The target was a DUF1918 domain-containing protein from Micrococcaceae, with this sequence: MKFKLGDPVRVIATPSRFFDMVGAVCDVDRHHPLLPYQVTGLEGRPLWFGPNELILAEHQMEEAS

Its partner was an 84-residue minibinder, which began as: MTLKEVFEEAKKVFEEVAKKMKEPVTLSSTLVDDGILLDLNSKTKFLRFAGTKSGRFILQSNSEEFDEAEEKLKELMEKYKEEQ

The two are predicted to dock like this:
Amino acid sequence: MKFKLGDPVRVIATPSRFFDMVGAVCDVDRHHPLLPYQVTGLEGRPLWFGPNELILAEHQMEEAS
Amino acid sequence: MTLKEVFEEAKKVFEEVAKKMKEPVTLSSTLVDDGILLDLNSKTKFLRFAGTKSGRFILQSNSEEFDEAEEKLKELMEKYKEEQ
Repeated sequence: MKFKLGDPVRVIATPSRFFDMVGAVCDVDRHHPLLPYQVTGLEGRPLWFGPNELILAEHQMEEAS
Repeated sequence: MTLKEVFEEAKKVFEEVAKKMKEPVTLSSTLVDDGILLDLNSKTKFLRFAGTKSGRFILQSNSEEFDEAEEKLKELMEKYKEEQ
């Protein structure tokens, strides 16, 4: 899988309401062909995303500009 | 009713919603052998409908203006499940 439970992820696609927001992977459904990742921390409820809609948010403290 | 037929009917629902929107929207759709996904997005609103061949569906939105469309999509989900 591209992401695992607990990974911090940034939304880079749809829904655009959440674009550039960061959440955490709280569930993985390996059997879902399109939306295997559930992400929490974006709104009051967890939402499902595809692998191409997220990237790892590993640069939470960026020094370079 | 097949998953492809659900997809085609759902596209009609999303297109109807898009015609009524007061702001620019992006429609996208994906059909693969065992899954479907339809998205409508604007700066403030979204409607997301996804389904699998096994009959697992996801329906998400953030606005009451999609309530009618959601009812139609729920009817499609139920038809698919009944005919499996």

The site on the target centred on a strand carrying Leu47 and Trp48. Around it lay a loop running from Asp29 through Pro33, Leu34 and Leu35, a stretch from Thr14 to Phe18, and the acidic Glu53. All structures and binding effects described here were computed, and none was measured. At each step, a script made mutations in the incumbent, the best design so far.

Step 1 combined L37W, N41D and I58V in the binder's sheet. Leu37 had rested on target Leu35, Asn41 on target Pro15, and Ile58 on target Leu35 and Trp48. In predicted binding, the advantage went to the incumbent. The variant could not be placed reliably on the target, so contacts offered no explanation.

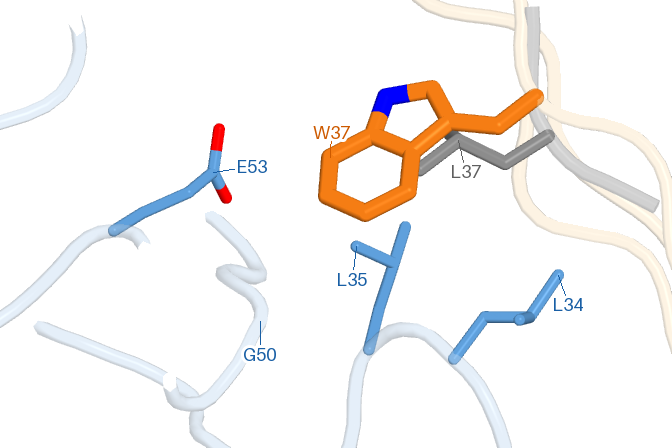
L37W beside target Leu34, Leu35 and Glu53, with the old side chain gray, the new one orange and target residues blue. Here and below, any dashes link polar atoms that lie close in one sampled model; the text goes by what most predictions agree on, which may be fewer bonds.

Step 2 made F46M in the binder's third strand, where the phenyl ring had lain against target Phe18. The predicted effect was neither stronger nor weaker binding, and the incumbent stayed. Methionine met target Leu47 instead, perhaps trading one hydrophobic contact for another of similar worth.

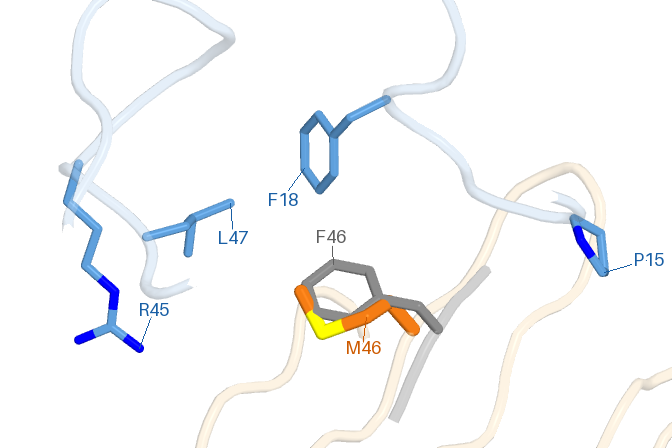
F46M with target Pro15, Phe18 and Leu47.

Step 3 joined F46M to D39Y and S42E. On the binder's second strand, Asp39 had sat near the like charge of target Glu53, while loop residue Ser42 had grazed target Arg17. Modelled binding dropped sharply, and no dependable pose emerged. Since F46M alone had been tolerated, suspicion fell on the other two mutations, although both looked electrostatically sensible.

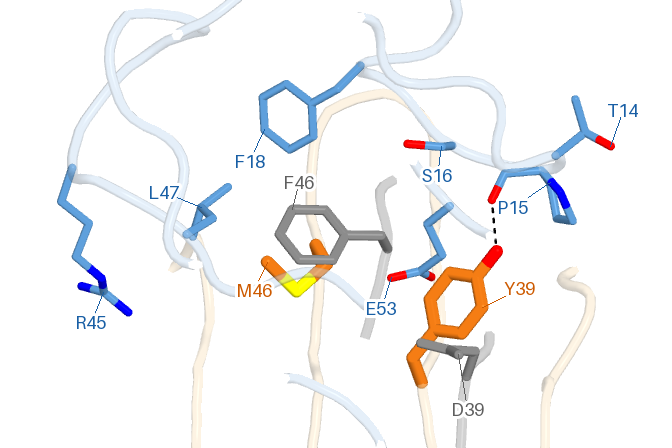
D39Y and F46M with target Pro15, Phe18, Leu47 and Glu53.

Step 4 brought G35L, N41W and S42N. Binder Gly35, on the second strand, had lightly touched target Pro33 and Leu34, while Asn41 and Ser42 faced target Pro15 and Arg17. With these mutations, engagement was expected to be severely impaired. The pose was uncertain; all three residues grew, so crowding was one possible cause.

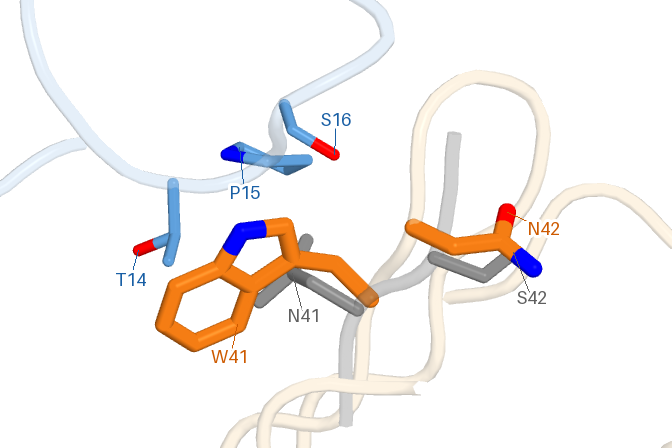
N41W and S42N, laid onto the earlier design's pose, near target Thr14, Pro15 and Ser16.

Step 5 paired L37W with N41D, replacing the residues that lay on target Leu35 and Pro15. The computed comparison favored the incumbent, and the variant's placement was unresolved. Evidently the setback of step 1 had not required I58V.

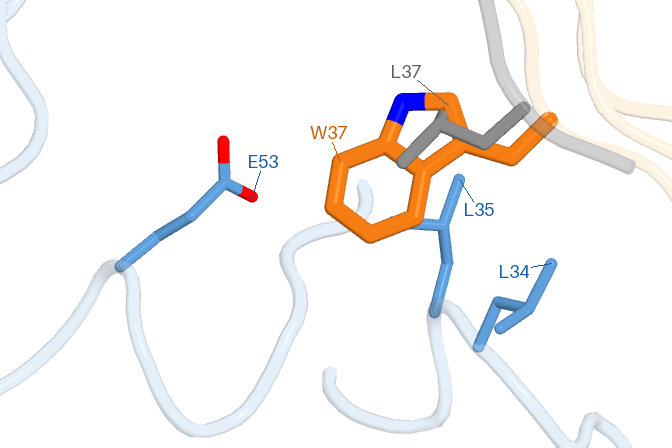
L37W with target Leu34, Leu35 and Glu53.

Step 6 made N41D and S42T, where the binder's second strand ran into a loop beside target Pro15 and Arg17. The predicted effect was stronger binding, and the variant became the incumbent. Asp41 now lay against target Thr14, Pro15 and Ser16, and hydrogen-bonded to both the backbone and side chain of that serine, which Thr42 only brushed. A carboxylate is a good acceptor for backbone amides and hydroxyls, which suggested a reason for the gain, though neither mutation was tested alone.

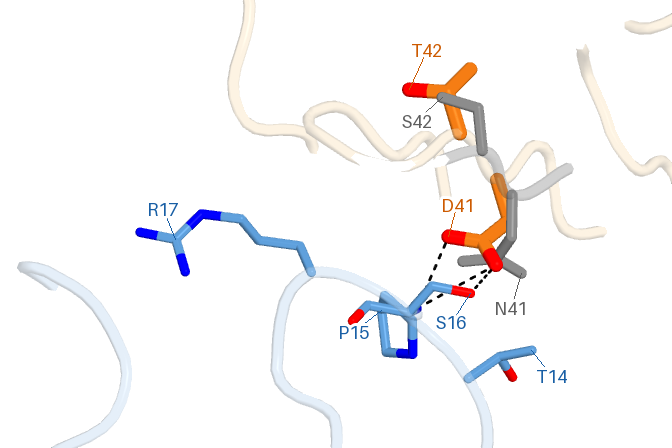
N41D and S42T with target Thr14, Pro15, Ser16 and Arg17.

Step 7 tested L37W by itself, exchanging the leucine that touched target Leu35 for a broad indole. Predicted binding fell steeply, leaving no trustworthy pose. In this background, the larger ring was apparently hard to accommodate.

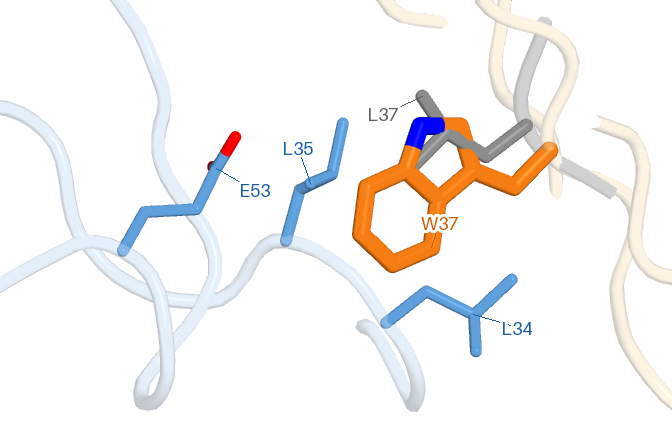
L37W near target Leu34, Leu35 and Glu53.

Step 8 combined V32A, I36F and D41E in the binder's first two strands. Val32 had leaned on target Leu34, Ile36 had skimmed it, and Asp41 had held target Ser16. A binder so altered was expected to engage far less well. No reliable structure showed why, although a smaller residue at 32 or a longer acid at 41 could each have cost contacts.

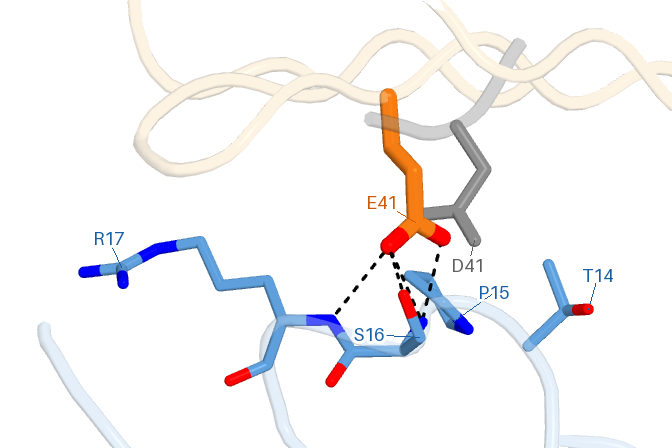
D41E with target Thr14, Pro15, Ser16 and Arg17.

Step 9 set D41E alongside V6I and I58L. Binder Val6, in the first helix, had no lasting contact with the target, whereas Ile58 met target Leu35 and Trp48. The incumbent held a large predicted advantage, and the variant found no convincing pose. Both Glu41 variants had now fared badly, hinting that the extra methylene misplaced the carboxylate, but each carried other mutations.

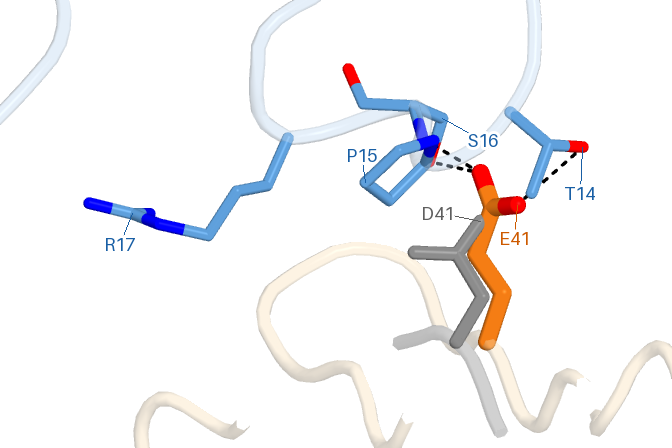
D41E beside the target stretch from Thr14 to Arg17.

Step 10 made A50L and Q60S in the binder's third and fourth strands. Ala50 had touched target Leu35, while Gln60 had lain along target Leu47 and Trp48, hydrogen-bonding to the latter's backbone. The predicted result was much weaker binding. The geometry remained uncertain: leucine may have been too bulky, serine too short to reach the backbone, or both.

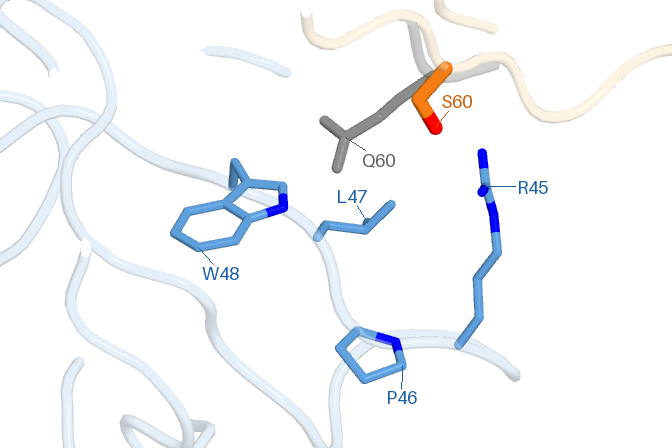
Q60S, laid onto the earlier design's pose, near target Pro46, Leu47 and Trp48.

Step 11 made Q60E alone, replacing the amide beside target Leu47 and Trp48 with an acid of similar size. Computed binding rose, and the mutation was carried forward. Glu60 kept the same packing and the backbone hydrogen bond to target Trp48, so the contacts alone did not explain the gain. A charged acceptor may have made that bond more favorable.

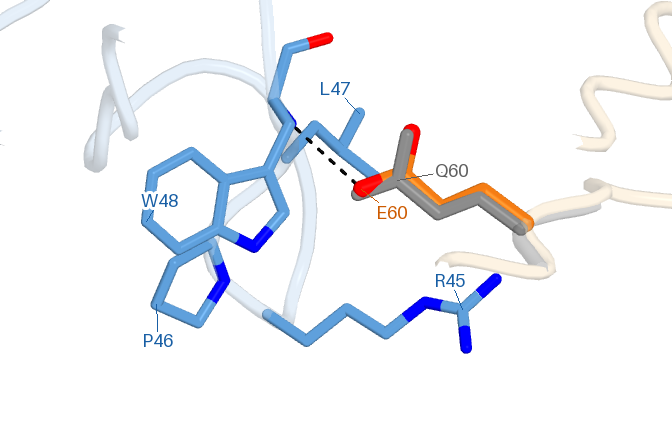
Q60E with target Arg45, Leu47 and Trp48.

Step 12 changed neighbors on the binder's fourth strand with F57Y and I58V. Phe57 had made no steady contact, while Ile58 had bridged target Leu35 and Trp48. With this pair, engagement was predicted to be impaired. Tyr57 likewise stayed out of the interface, and Val58 retained only target Trp48. Lost packing against Leu35 was a plausible cause, though an effect of the tyrosine could not be excluded.

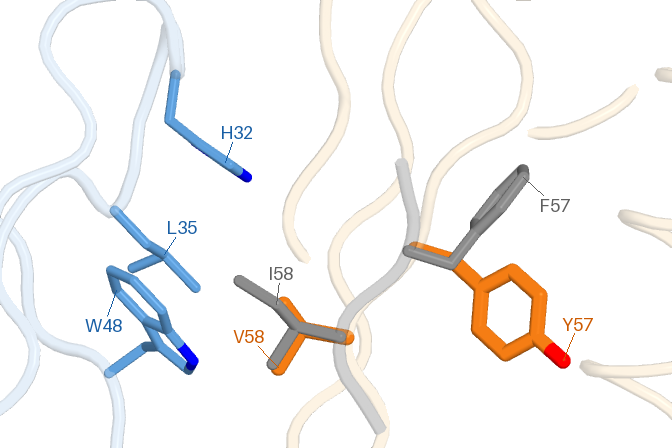
I58V and F57Y with target His32, Leu35 and Trp48.

Step 13 returned to L37W, opposite target Leu35, in a binder that now carried Glu60. Predicted binding favored the incumbent by a wide margin. Trp37 reached target Leu34, Leu35 and Glu53, and binder Thr26, Thr44 and Thr52 gained contacts with target Pro15, Arg17 and Pro33, respectively. Binder Asp41, however, lost its packing and hydrogen bonds with target Ser16. The ring seemed to have shifted the binder, buying new contacts at the price of more valuable ones.

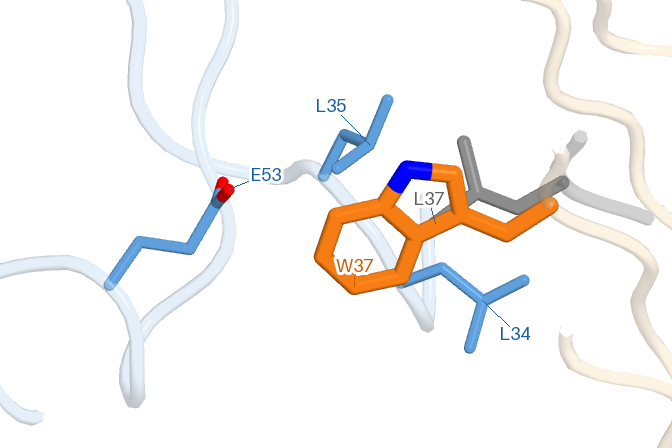
L37W alongside target Leu34, Leu35 and Glu53.

Step 14 coupled L37W with I58V, enlarging one binder neighbor of target Leu35 and shrinking another. The modelled effect was far weaker binding. Trp37 made the same contacts as before, and Val58 touched both target Leu35 and Trp48. Yet Asp41 again lost its hydrogen bonds to target Ser16, and binder Val32 came away from target Leu34. Trimming position 58 was apparently insufficient to accommodate the indole.

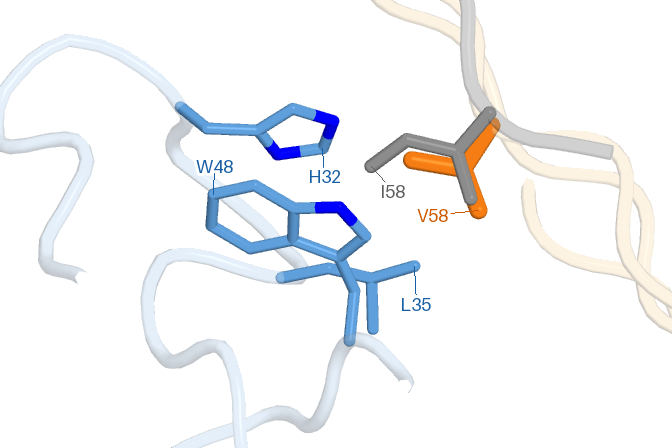
I58V with target His32, Leu35 and Trp48.

Step 15 introduced K43W, R56H and N62R. In the binder's loops, Lys43 had grazed target Ser16 and Arg17, and Asn62 target Arg17 and Glu43; on its fourth strand, Arg56 had formed a salt bridge with target Asp29. Expected binding dropped greatly. His56 scarcely reached Asp29, and Trp43 only skimmed Arg17. Arg62 hydrogen-bonded to the backbone of target Glu43 and Arg45 but approached the latter's positive charge, while binder Thr52 gained contact with target Pro33. The lost salt bridge and added repulsion may together have outweighed these gains.

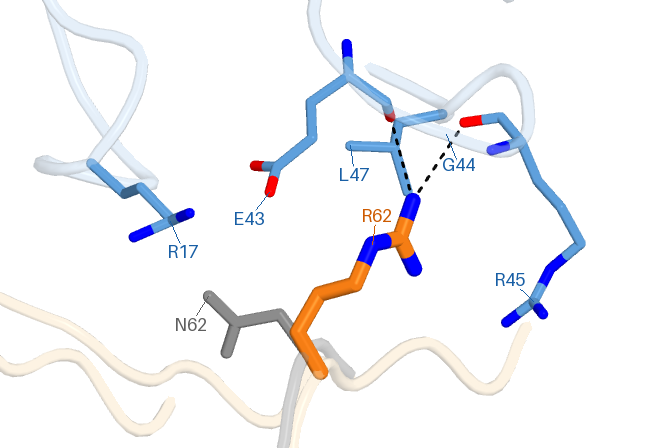
N62R with target Arg17, Glu43 and Arg45.

Step 16 combined L37W and I58V, both facing target Leu35, with E70M in the binder's second helix, where Glu70 had no persistent target contact. With all three, engagement was predicted to be enhanced, and the variant became the incumbent. Trp37 covered target Leu34, Leu35 and Glu53, Val58 met target Leu35 and Trp48, and binder Arg48 gained contact with target Pro15. This time Asp41 kept its hydrogen bonds. Only E70M separated this design from that of step 14, so it made the difference in this background. Met70 had no steady target contact either, suggesting an indirect effect, perhaps on how the helix supported the sheet.

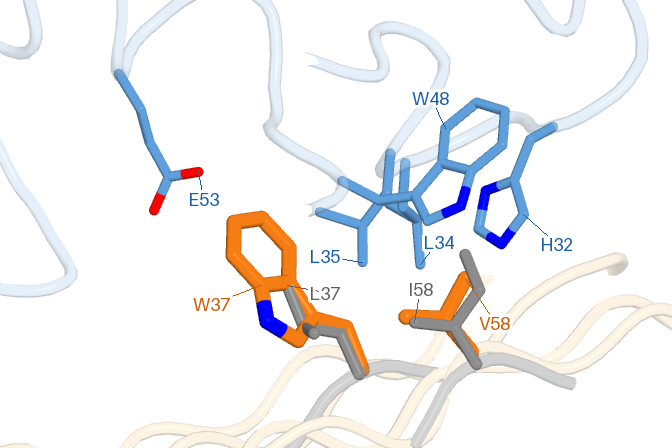
I58V and L37W with target Leu34, Leu35, Trp48 and Glu53.

That design was the best overall, with far better predicted binding than the start. It carried L37W, N41D, S42T, I58V, Q60E and E70M: MTLKEVFEEAKKVFEEVAKKMKEPVTLSSTLVDDGIWLDLDTKTKFLRFAGTKSGRFVLESNSEEFDEAMEKLKELMEKYKEEQ

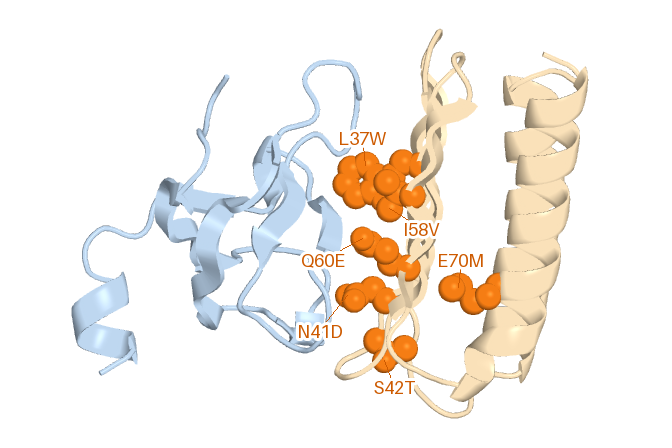
The whole final complex, with the target pale blue, the binder pale orange and side chains that differ from the start as orange spheres.

Against this target, the predictions favored a sheet offering a hydrophobic patch flanked by polar anchors. Binder Trp37, Ala50 and Val58 gathered around target Leu35, with Val32 on target Leu34 and Phe46 against target Pro15, Phe18 and Leu47; methionine had also been tolerated at 46. The anchors were a short acid at 41 for target Ser16, a longer acid at 60 for the backbone of target Trp48, and arginines at 48 and 56 for target Glu53 and Asp29.

The predictions disfavored variants that enlarged residue 41, combined a bulkier 50 with a shorter 60, or gave up Arg56 while placing a positive charge near target Arg45, although all these lessons came from grouped mutations. Leucine at 37 and isoleucine at 58 were the safer choices unless Met70 accompanied the tryptophan and valine. Extra hydrophobic contact at 37 was favored only when the hydrogen bonds to target Ser16 survived.